# Side-chain replacements in a minibinder against an Actinomycetota transcriptional regulator

The target was a transcriptional regulator from Actinomycetota.

Target sequence: MASYSAEKDAYLKRLRRVEGQIRGLQRMIEEDKYCIDILTQVSAATKALQAFSLELLDEHLAGCVVDAARAGGKEAEVKVREASNAIARLVKS

Starting binder sequence: NGRPLTREEAIRFMGILMDRLVPVFAEQAEKQRDLILGFLEEIERLARALFSDPEDFRAFRRILRAFVASGFSPAVFRREFREFAAQ

Here is the predicted structure of the unmutated complex.
């Protein structure tokens, strides 16, 4: 079961902010706004998702450390490799 | 609350993490600088949790700072980390 609903609510609130930014972009398209202004807002939305990804990964990395301490090391190697791959994927995107 | 890792275990885990990330960060440094710096802050927090000895944590933090100062040079990171691991 999810470890805590308050954390879920915080994540959903952040994502609803991003949703609002996307709706704003839709309105800018509908209103024929200048393309550079639209691209600026795309950049802002991208940064917001990147910030969300960092926050989500911060929870994963902390859990990885706790699991490593309990498992005696080998589970931690798997978790660290998974985190490393996820970070690499996000940076390349 | 977990059991502390030995220095050797912490170095091994950080090595696994950074071996994958250092070349990616170097490759993407110009396009993704702010994102990379954010991940390096998270890696620093992980190092604080992994290294039981505060001096080991501070040494690793200095290596991360040298990596950034060098313009994300894989050679700088690898040399510093190897020297740190050999202590």
């Amino acid at each position: 079961m999810a470890s805590y609903s308050a954390e879920k609510d915080a994540y959903l609130k952040r994502l609803r902010r991003v949703e609002g930014q996307i709706r704003g972009l839709q309105r800018m398209i509908e209103e024929d706004k200048y393309c550079i202004d639209i691209l600026t807002q795309v950049s802002a939305a991208t940064k917001a998702l990147q910030a969300f990804s960092l926050e989500l990964l911060d929870e994963h990395l902390a859990g990885c450390v706790v699991d490593a301490a309990r498992a005696g090391g080998k589970e931690a190697e798997v978790k660290v490799r998974e985190a490393s791959n996820a970070i690499a994927r996000l940076v390349k995107s | 609350n977990g059991r502390p890792l030995t220095r050797e275990e912490a170095i091994r885990f950080m090595g696994i993490l950074m071996d994958r990330l250092v070349p990616v960060f170097a490759e993407q440094a110009e396009k993704q600088r702010d994102l990379i710096l954010g991940f390096l802050e998270e890696i620093e927090r992980l190092a604080r949790a992994l290294f039981s000895d505060p001096e080991d944590f501070r040494a690793f933090r200095r290596i991360l700072r040298a990596f950034v100062a060098s313009g994300f040079s894989p050679a700088v990171f690898r040399r510093e980390f190897r020297e740190f691991a050999a202590q």

All structures and changes in binding described here were predicted by computation, not measured.

## L46K

Replacing L46 in the binder's first helix with lysine weakened the modelled interaction. The leucine had rested against target V65, whereas the lysine variant could not be placed reliably on the target. A charged amine is a poor partner for a nonpolar valine, which may account for the loss. The starting design remained the running best.

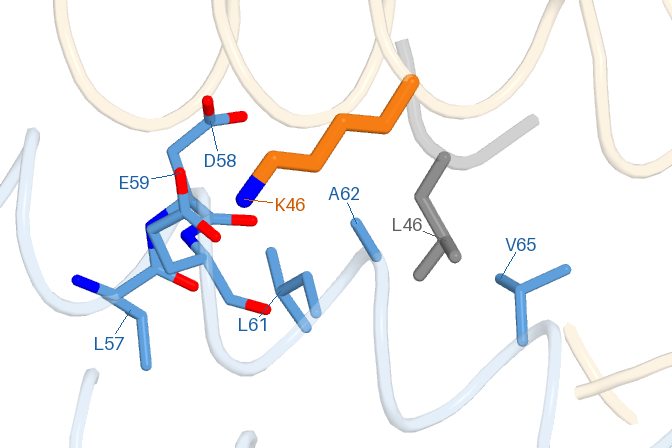
L46K laid onto the earlier pose, with the old side chain in gray, the new one in orange and target residues, including L61, A62 and V65, in blue. Throughout, dashed lines are the polar contacts of just the one model drawn; the text counts only contacts that most of the models share.

## F39T

With F39T, the modelled interaction became much stronger. In the binder's first helix, F39 had pressed into a hydrophobic patch formed by target L54, L57, I87, L90 and V91. The smaller threonine only grazed L54, L57 and I87. Elsewhere, binder L35 gained contact with target L90, and binder L46 lost contact with target V65.

The contacts alone do not explain so large a gain. One possibility is that the ring was too bulky for this spot, and that removing it let the helices settle together more comfortably. This variant became the running best.

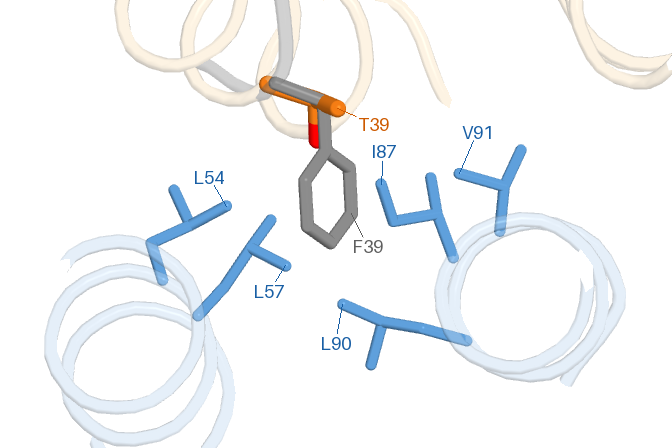
F39T beside target L54, L57, I87, L90 and V91.

## L21H

L21H was predicted to be severely damaging. Binder L21, also in the first helix, had lain against S84, I87 and A88 on a target helix, and with histidine there was no dependable arrangement of the complex. A rigid, polar ring probably suits this mostly nonpolar surface less well than leucine does. L21 was kept.

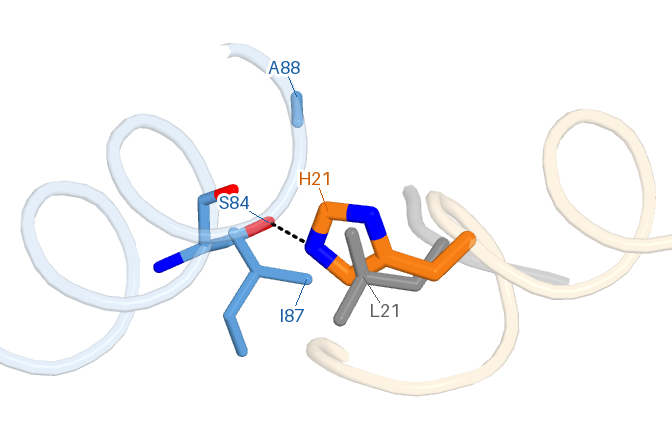
L21H beside target S84, I87 and A88.

## R12V

The modelled interaction got weaker with R12V. Near the start of the binder's first helix, R12 had formed a salt bridge with target E77, while valine made no consistent contact with the target. Being short and uncharged, valine gave up both reach and electrostatic attraction, and either loss could have mattered. The running best was unchanged.

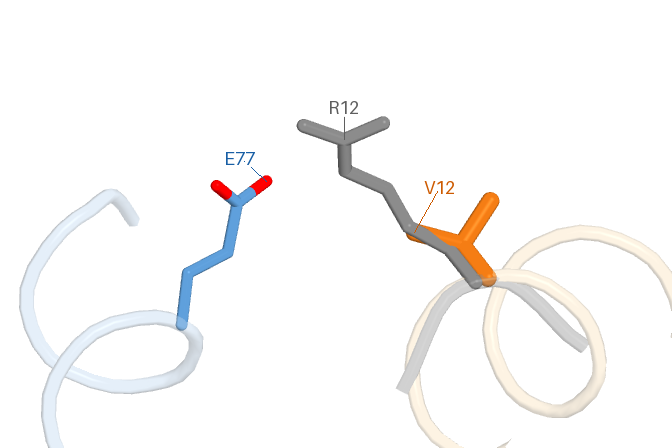
R12V beside target E77.

## L21W/E42K

Together, L21W and E42K made the modelled interaction much weaker. Binder L21 had fitted against target S84, I87 and A88, and binder E42 had sat close to the like-charged target D58. The variant's position on the target was too uncertain to assign new contacts.

On charge alone, lysine might be expected to suit D58, so suspicion falls on the bulky tryptophan. E42K was never tested by itself, however, and its effect is unknown. Neither replacement was carried forward.

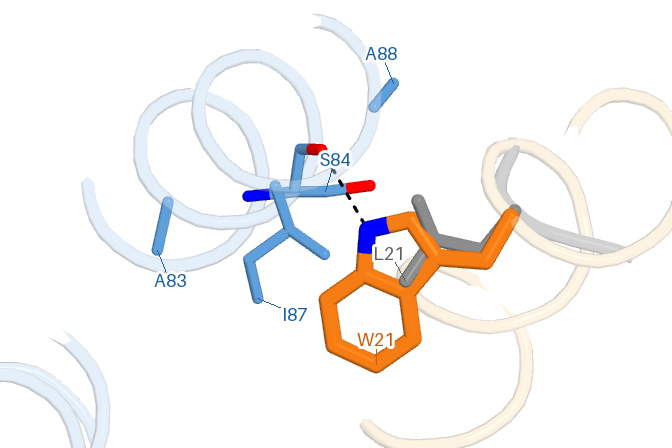
L21W beside target A83, S84, I87 and A88.

## L21A/L50V

The pair L21A/L50V was predicted to be highly damaging. Alanine held none of the contacts that binder L21 had made with target S84, I87 and A88, while binder position 50 had no stable contact before or after. The binder also shifted: its R20 moved away from target S84 and K92, and its Q32 stopped packing against target V91.

Variants carrying a polar, a larger and a smaller residue at position 21 had now all fared badly, suggesting that leucine's size and hydrophobicity both help to seat the helix. The F39T design stayed the running best.

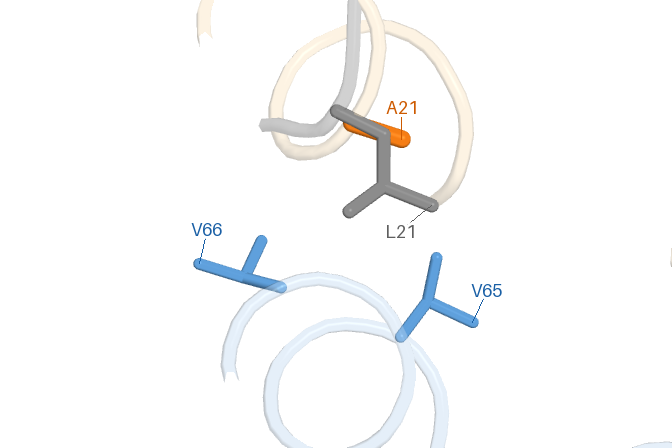
L21A, with the old binder laid onto the new pose and target V65 and V66 drawn.

## I16D

I16D sharply weakened the modelled interaction. From the early part of the binder's first helix, I16 had nestled among target E77, V80 and R81, but the aspartate variant found no convincing placement. Charged residues such as E77 and R81 have carbon stems against which an isoleucine can pack. Aspartate would remove much of that packing and bring a negative charge near E77, plausibly outweighing any attraction to R81. The replacement was dropped.

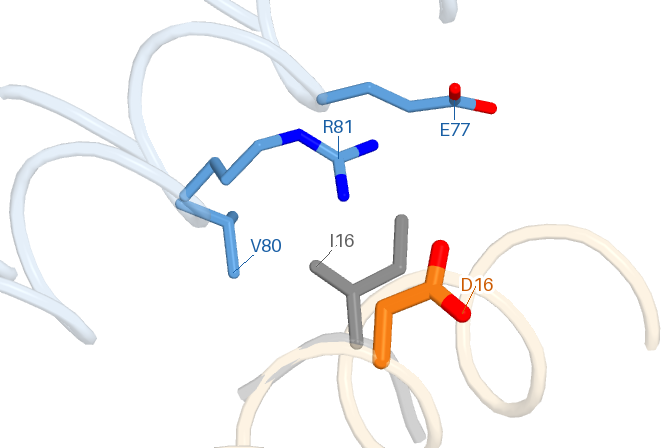
I16D laid onto the earlier pose, beside target E77, V80 and R81.

## F13Y/R45K

F13Y/R45K was predicted to be advantageous. At binder position 13, tyrosine preserved the phenylalanine's contacts with target A76, E77 and V80 and also reached A69. Toward the other end of the same helix, K45 maintained the salt bridge that arginine had made with target D58. Binder L46 also regained its contact with target V65.

Both replacements were conservative, retaining an aromatic ring and a positive charge. The tyrosine's wider footprint is a plausible source of the gain, but the two effects were not separated. Both were carried forward with F39T as the new running best.

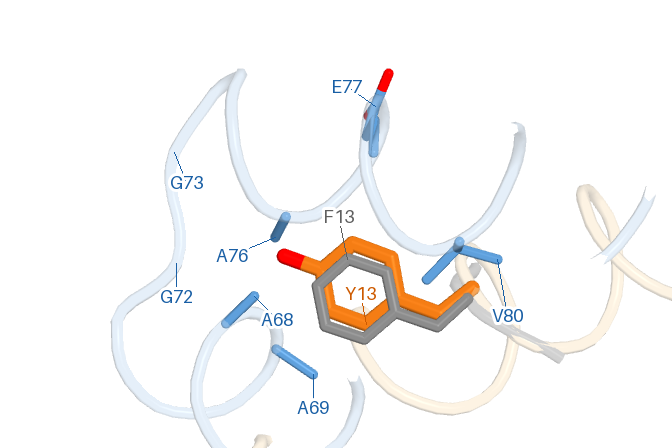
F13Y beside target residues including A69, A76, E77 and V80.

## Q32Y

Tyrosine in place of Q32 left the modelled interaction far weaker. Midway along the binder's first helix, the glutamine had touched target V91 and hydrogen-bonded to the backbone of V91 and S93, at the end of the target chain. No trustworthy pose emerged for the variant. Backbone hydrogen bonds demand a suitable distance and angle, which a hydroxyl on a large, stiff ring probably could not supply here. Q32 was retained.

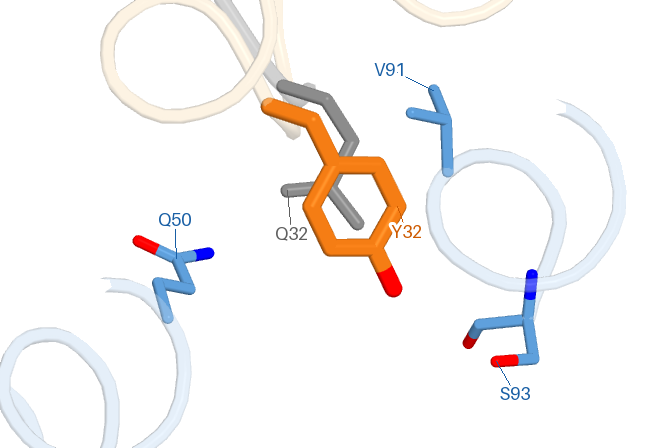
Q32Y beside target Q50, V91 and S93.

## R20K/A49E

R20K/A49E was predicted to be tolerated, with little change either way. At binder position 20, lysine kept the hydrogen bond to target N85, packed against N85 and A88 instead of S84, and avoided the arginine's close approach to the positive K92. Binder E49 kept the alanine's contact with target V66 and its backbone hydrogen bond to target R70, and added a salt bridge to R70.

These apparently helpful changes brought no net gain, perhaps because water screens charges at the edge of an interface. The running best stayed as it was.

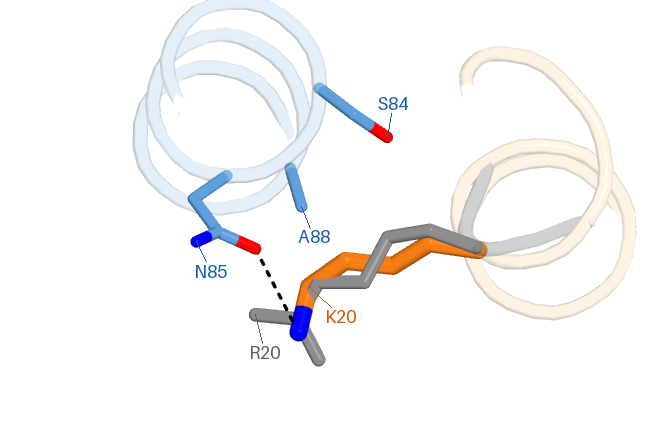
R20K beside target S84, N85 and A88.

## Q28L/G38Q

A much weaker modelled interaction followed from Q28L/G38Q. In the binder's first helix, L28 lay against target V91 and K92 just as glutamine had, and Q38 packed against target L54, which glycine had only brushed. However, binder T39 lost contact with target I87, and binder E42 with target L57.

The added side chain at position 38 may have wedged the helices apart, or position 28 may prefer a polar residue. These modest contact changes do not fully explain the size of the drop. Neither replacement was kept.

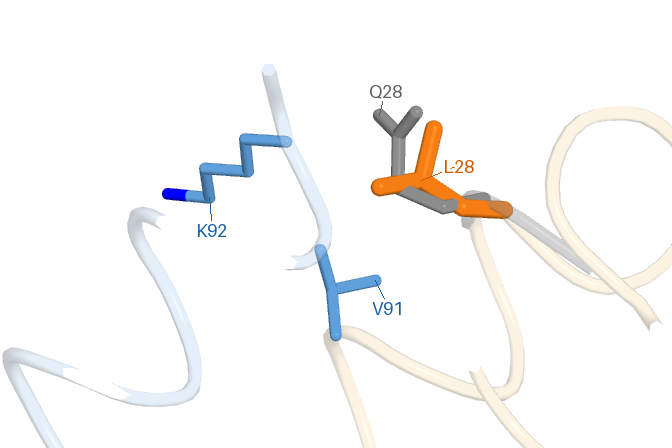
Q28L beside target V91 and K92.

## Y13H

The prediction for Y13H was that it would be very damaging. Binder Y13 had covered target A69, A76, E77 and V80, and with histidine the binding arrangement became uncertain. Both phenylalanine and tyrosine had been accommodated here, so the patch seems to need a large, mostly hydrophobic ring, which the smaller and more polar histidine does not provide. Y13 stayed in the running best.

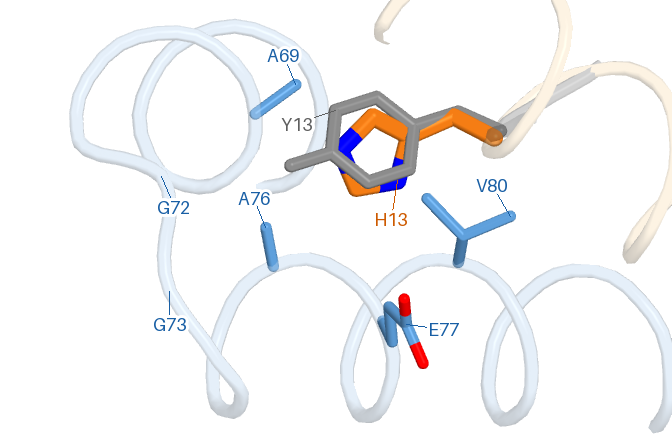
Y13H laid onto the earlier pose, beside target residues including A69, A76, E77 and V80.

## L46Y

L46Y made the modelled interaction weaker. Where binder L46 had touched target V65, tyrosine spread across L61, V65 and V66. Meanwhile binder R20 lost its packing against target S84, and binder T39 against target I87. The larger ring may have bought local contact at the cost of the fit farther along the helix, which is a reason to inspect the whole interface after any replacement. Leucine was kept.

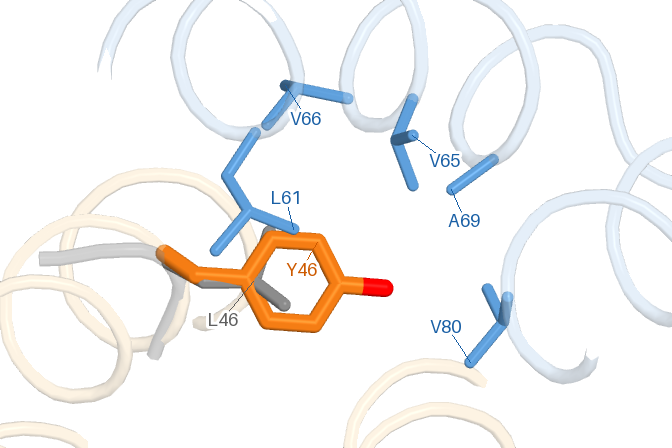
L46Y beside target L61, V65, V66, A69 and V80.

## R12M/Q32K

With R12M/Q32K, the modelled interaction was essentially unchanged. Binder M12 only skimmed target E77, so the salt bridge was gone. Binder K32 preserved the hydrogen bonds to the backbone of target V91 and S93, though not the packing against V91. Binder N1 and L50 gained contacts with target D67 and V66 respectively, while binder R20 lost its contact with target S84.

A flexible hydrogen-bond donor could apparently stand in for glutamine. The salt bridge was also dispensable in this setting, either because methionine's length served better than valine's or because other changes compensated. The variant did not displace the running best.

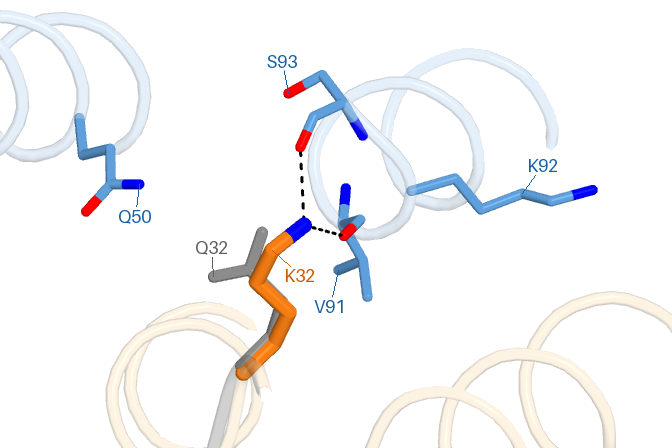
Q32K beside target Q50, V91, K92 and S93.

## Q32N/T39M

Combining Q32N with T39M was predicted to be damaging. The shorter asparagine at binder position 32 still bonded to the backbone of target V91 but no longer reached S93. Binder M39 contacted target L54, L57, I87 and L90, where threonine had packed only against I87, and binder L35 exchanged target L90 for V91.

This resembled the arrangement around the original F39, consistent with a penalty for bulk at that position. The missing hydrogen bond could equally have been responsible. Both replacements were set aside.

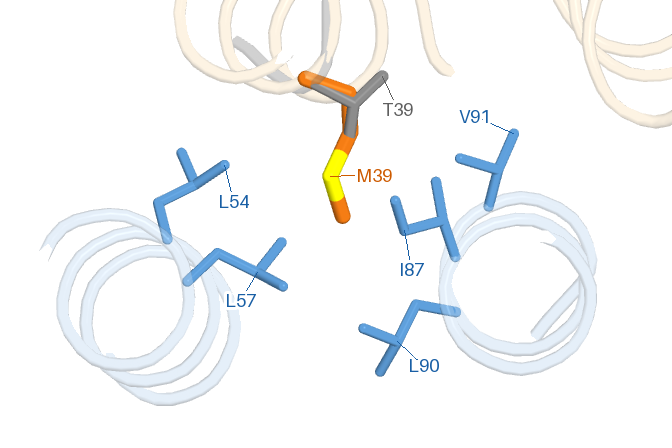
T39M beside target L54, L57, I87, L90 and V91.

## R20L/V24L

The modelled interaction weakened greatly with R20L/V24L. These residues lay a turn apart on the binder's first helix, where R20 had touched target S84 and hydrogen-bonded to N85, and V24 had fitted against target A88, V91 and K92. The variant could not be positioned with any certainty. Leucine's side chain cannot form that hydrogen bond at position 20 and may have been too large at position 24, so either replacement could be to blame. The running best kept R20 and V24.

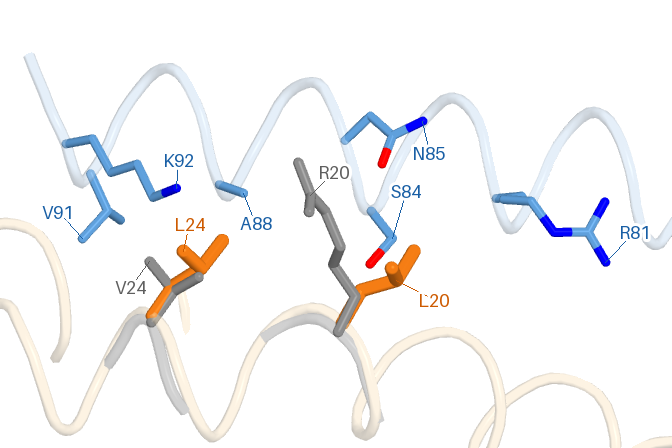
R20L/V24L laid onto the earlier pose, beside target residues including S84, N85, A88, V91 and K92.

## L17N/L50Y

L17N/L50Y was predicted to be strongly damaging. Binder L17 had packed against target V80 and S84, with a backbone hydrogen bond to S84, whereas binder L50, late in the same helix, had only light contact with target V66 and A69. The new complex was too poorly defined to interpret. Placing polar asparagine against V80 is a plausible cause, although crowding by tyrosine cannot be excluded. Neither replacement was adopted.

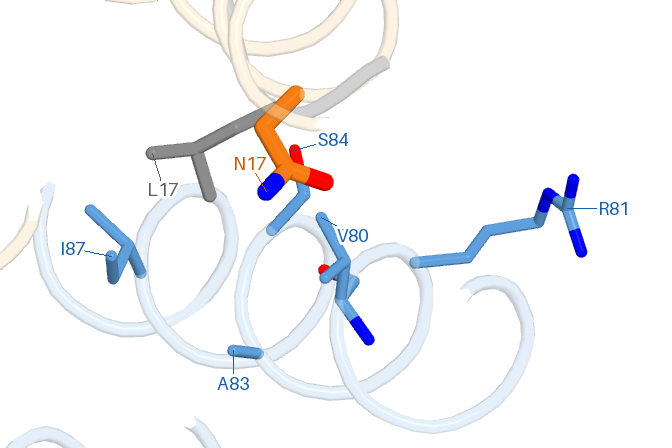
L17N laid onto the earlier pose, beside target V80, R81, A83, S84 and I87.

## F13Y/F39T/R45K

The best design overall carried F13Y/F39T/R45K, and its modelled interaction was much stronger than that of the starting design. Its interface was predicted with confidence.

Final binder sequence: NGRPLTREEAIRYMGILMDRLVPVFAEQAEKQRDLILGTLEEIEKLARALFSDPEDFRAFRRILRAFVASGFSPAVFRREFREFAAQ

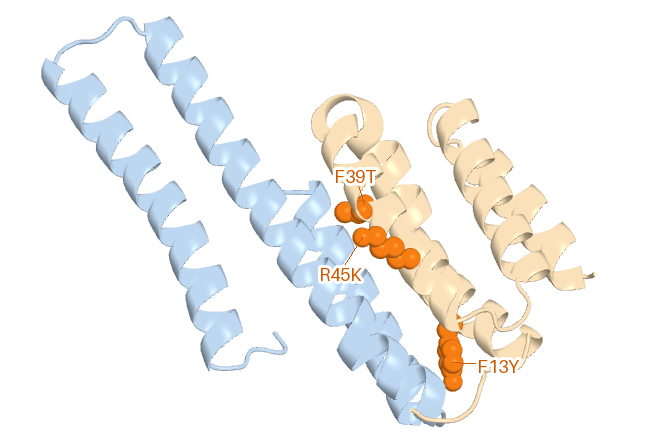
The whole final complex, with the target in pale blue, the binder in pale orange and the side chains changed by F13Y/F39T/R45K as orange spheres.

## What this target wants from a binder

The predictions favored a long binder helix with a hydrophobic face laid along the target from A76 to V91. On the binder, that meant tyrosine or phenylalanine at 13, aliphatic residues at 16 and 17, and leucine at 21, with V24 and F25 continuing the face. The evidence was most direct at 13, 16 and 21, where a single polar or charged replacement was predicted to be very damaging.

Farther along the binder, the predictions favored a long, flexible hydrogen-bond donor at 32, glutamine or perhaps lysine, to reach the backbone of target V91 and S93. They preferred the small threonine to phenylalanine at 39, and leucine to lysine or tyrosine at 46. Positive residues at binder positions 12 and 45 complemented target E77 and D58, although methionine at 12 was tolerated alongside Q32K.

The choices to avoid, according to these predictions, were strongly polar side chains on the hydrophobic face, a short residue such as valine at 12, bulky rings at 32, 39 and 46, and probably any large change of size at 21. They favored side chains sized to let the whole helix sit against the target, even where a larger one would have touched more of it.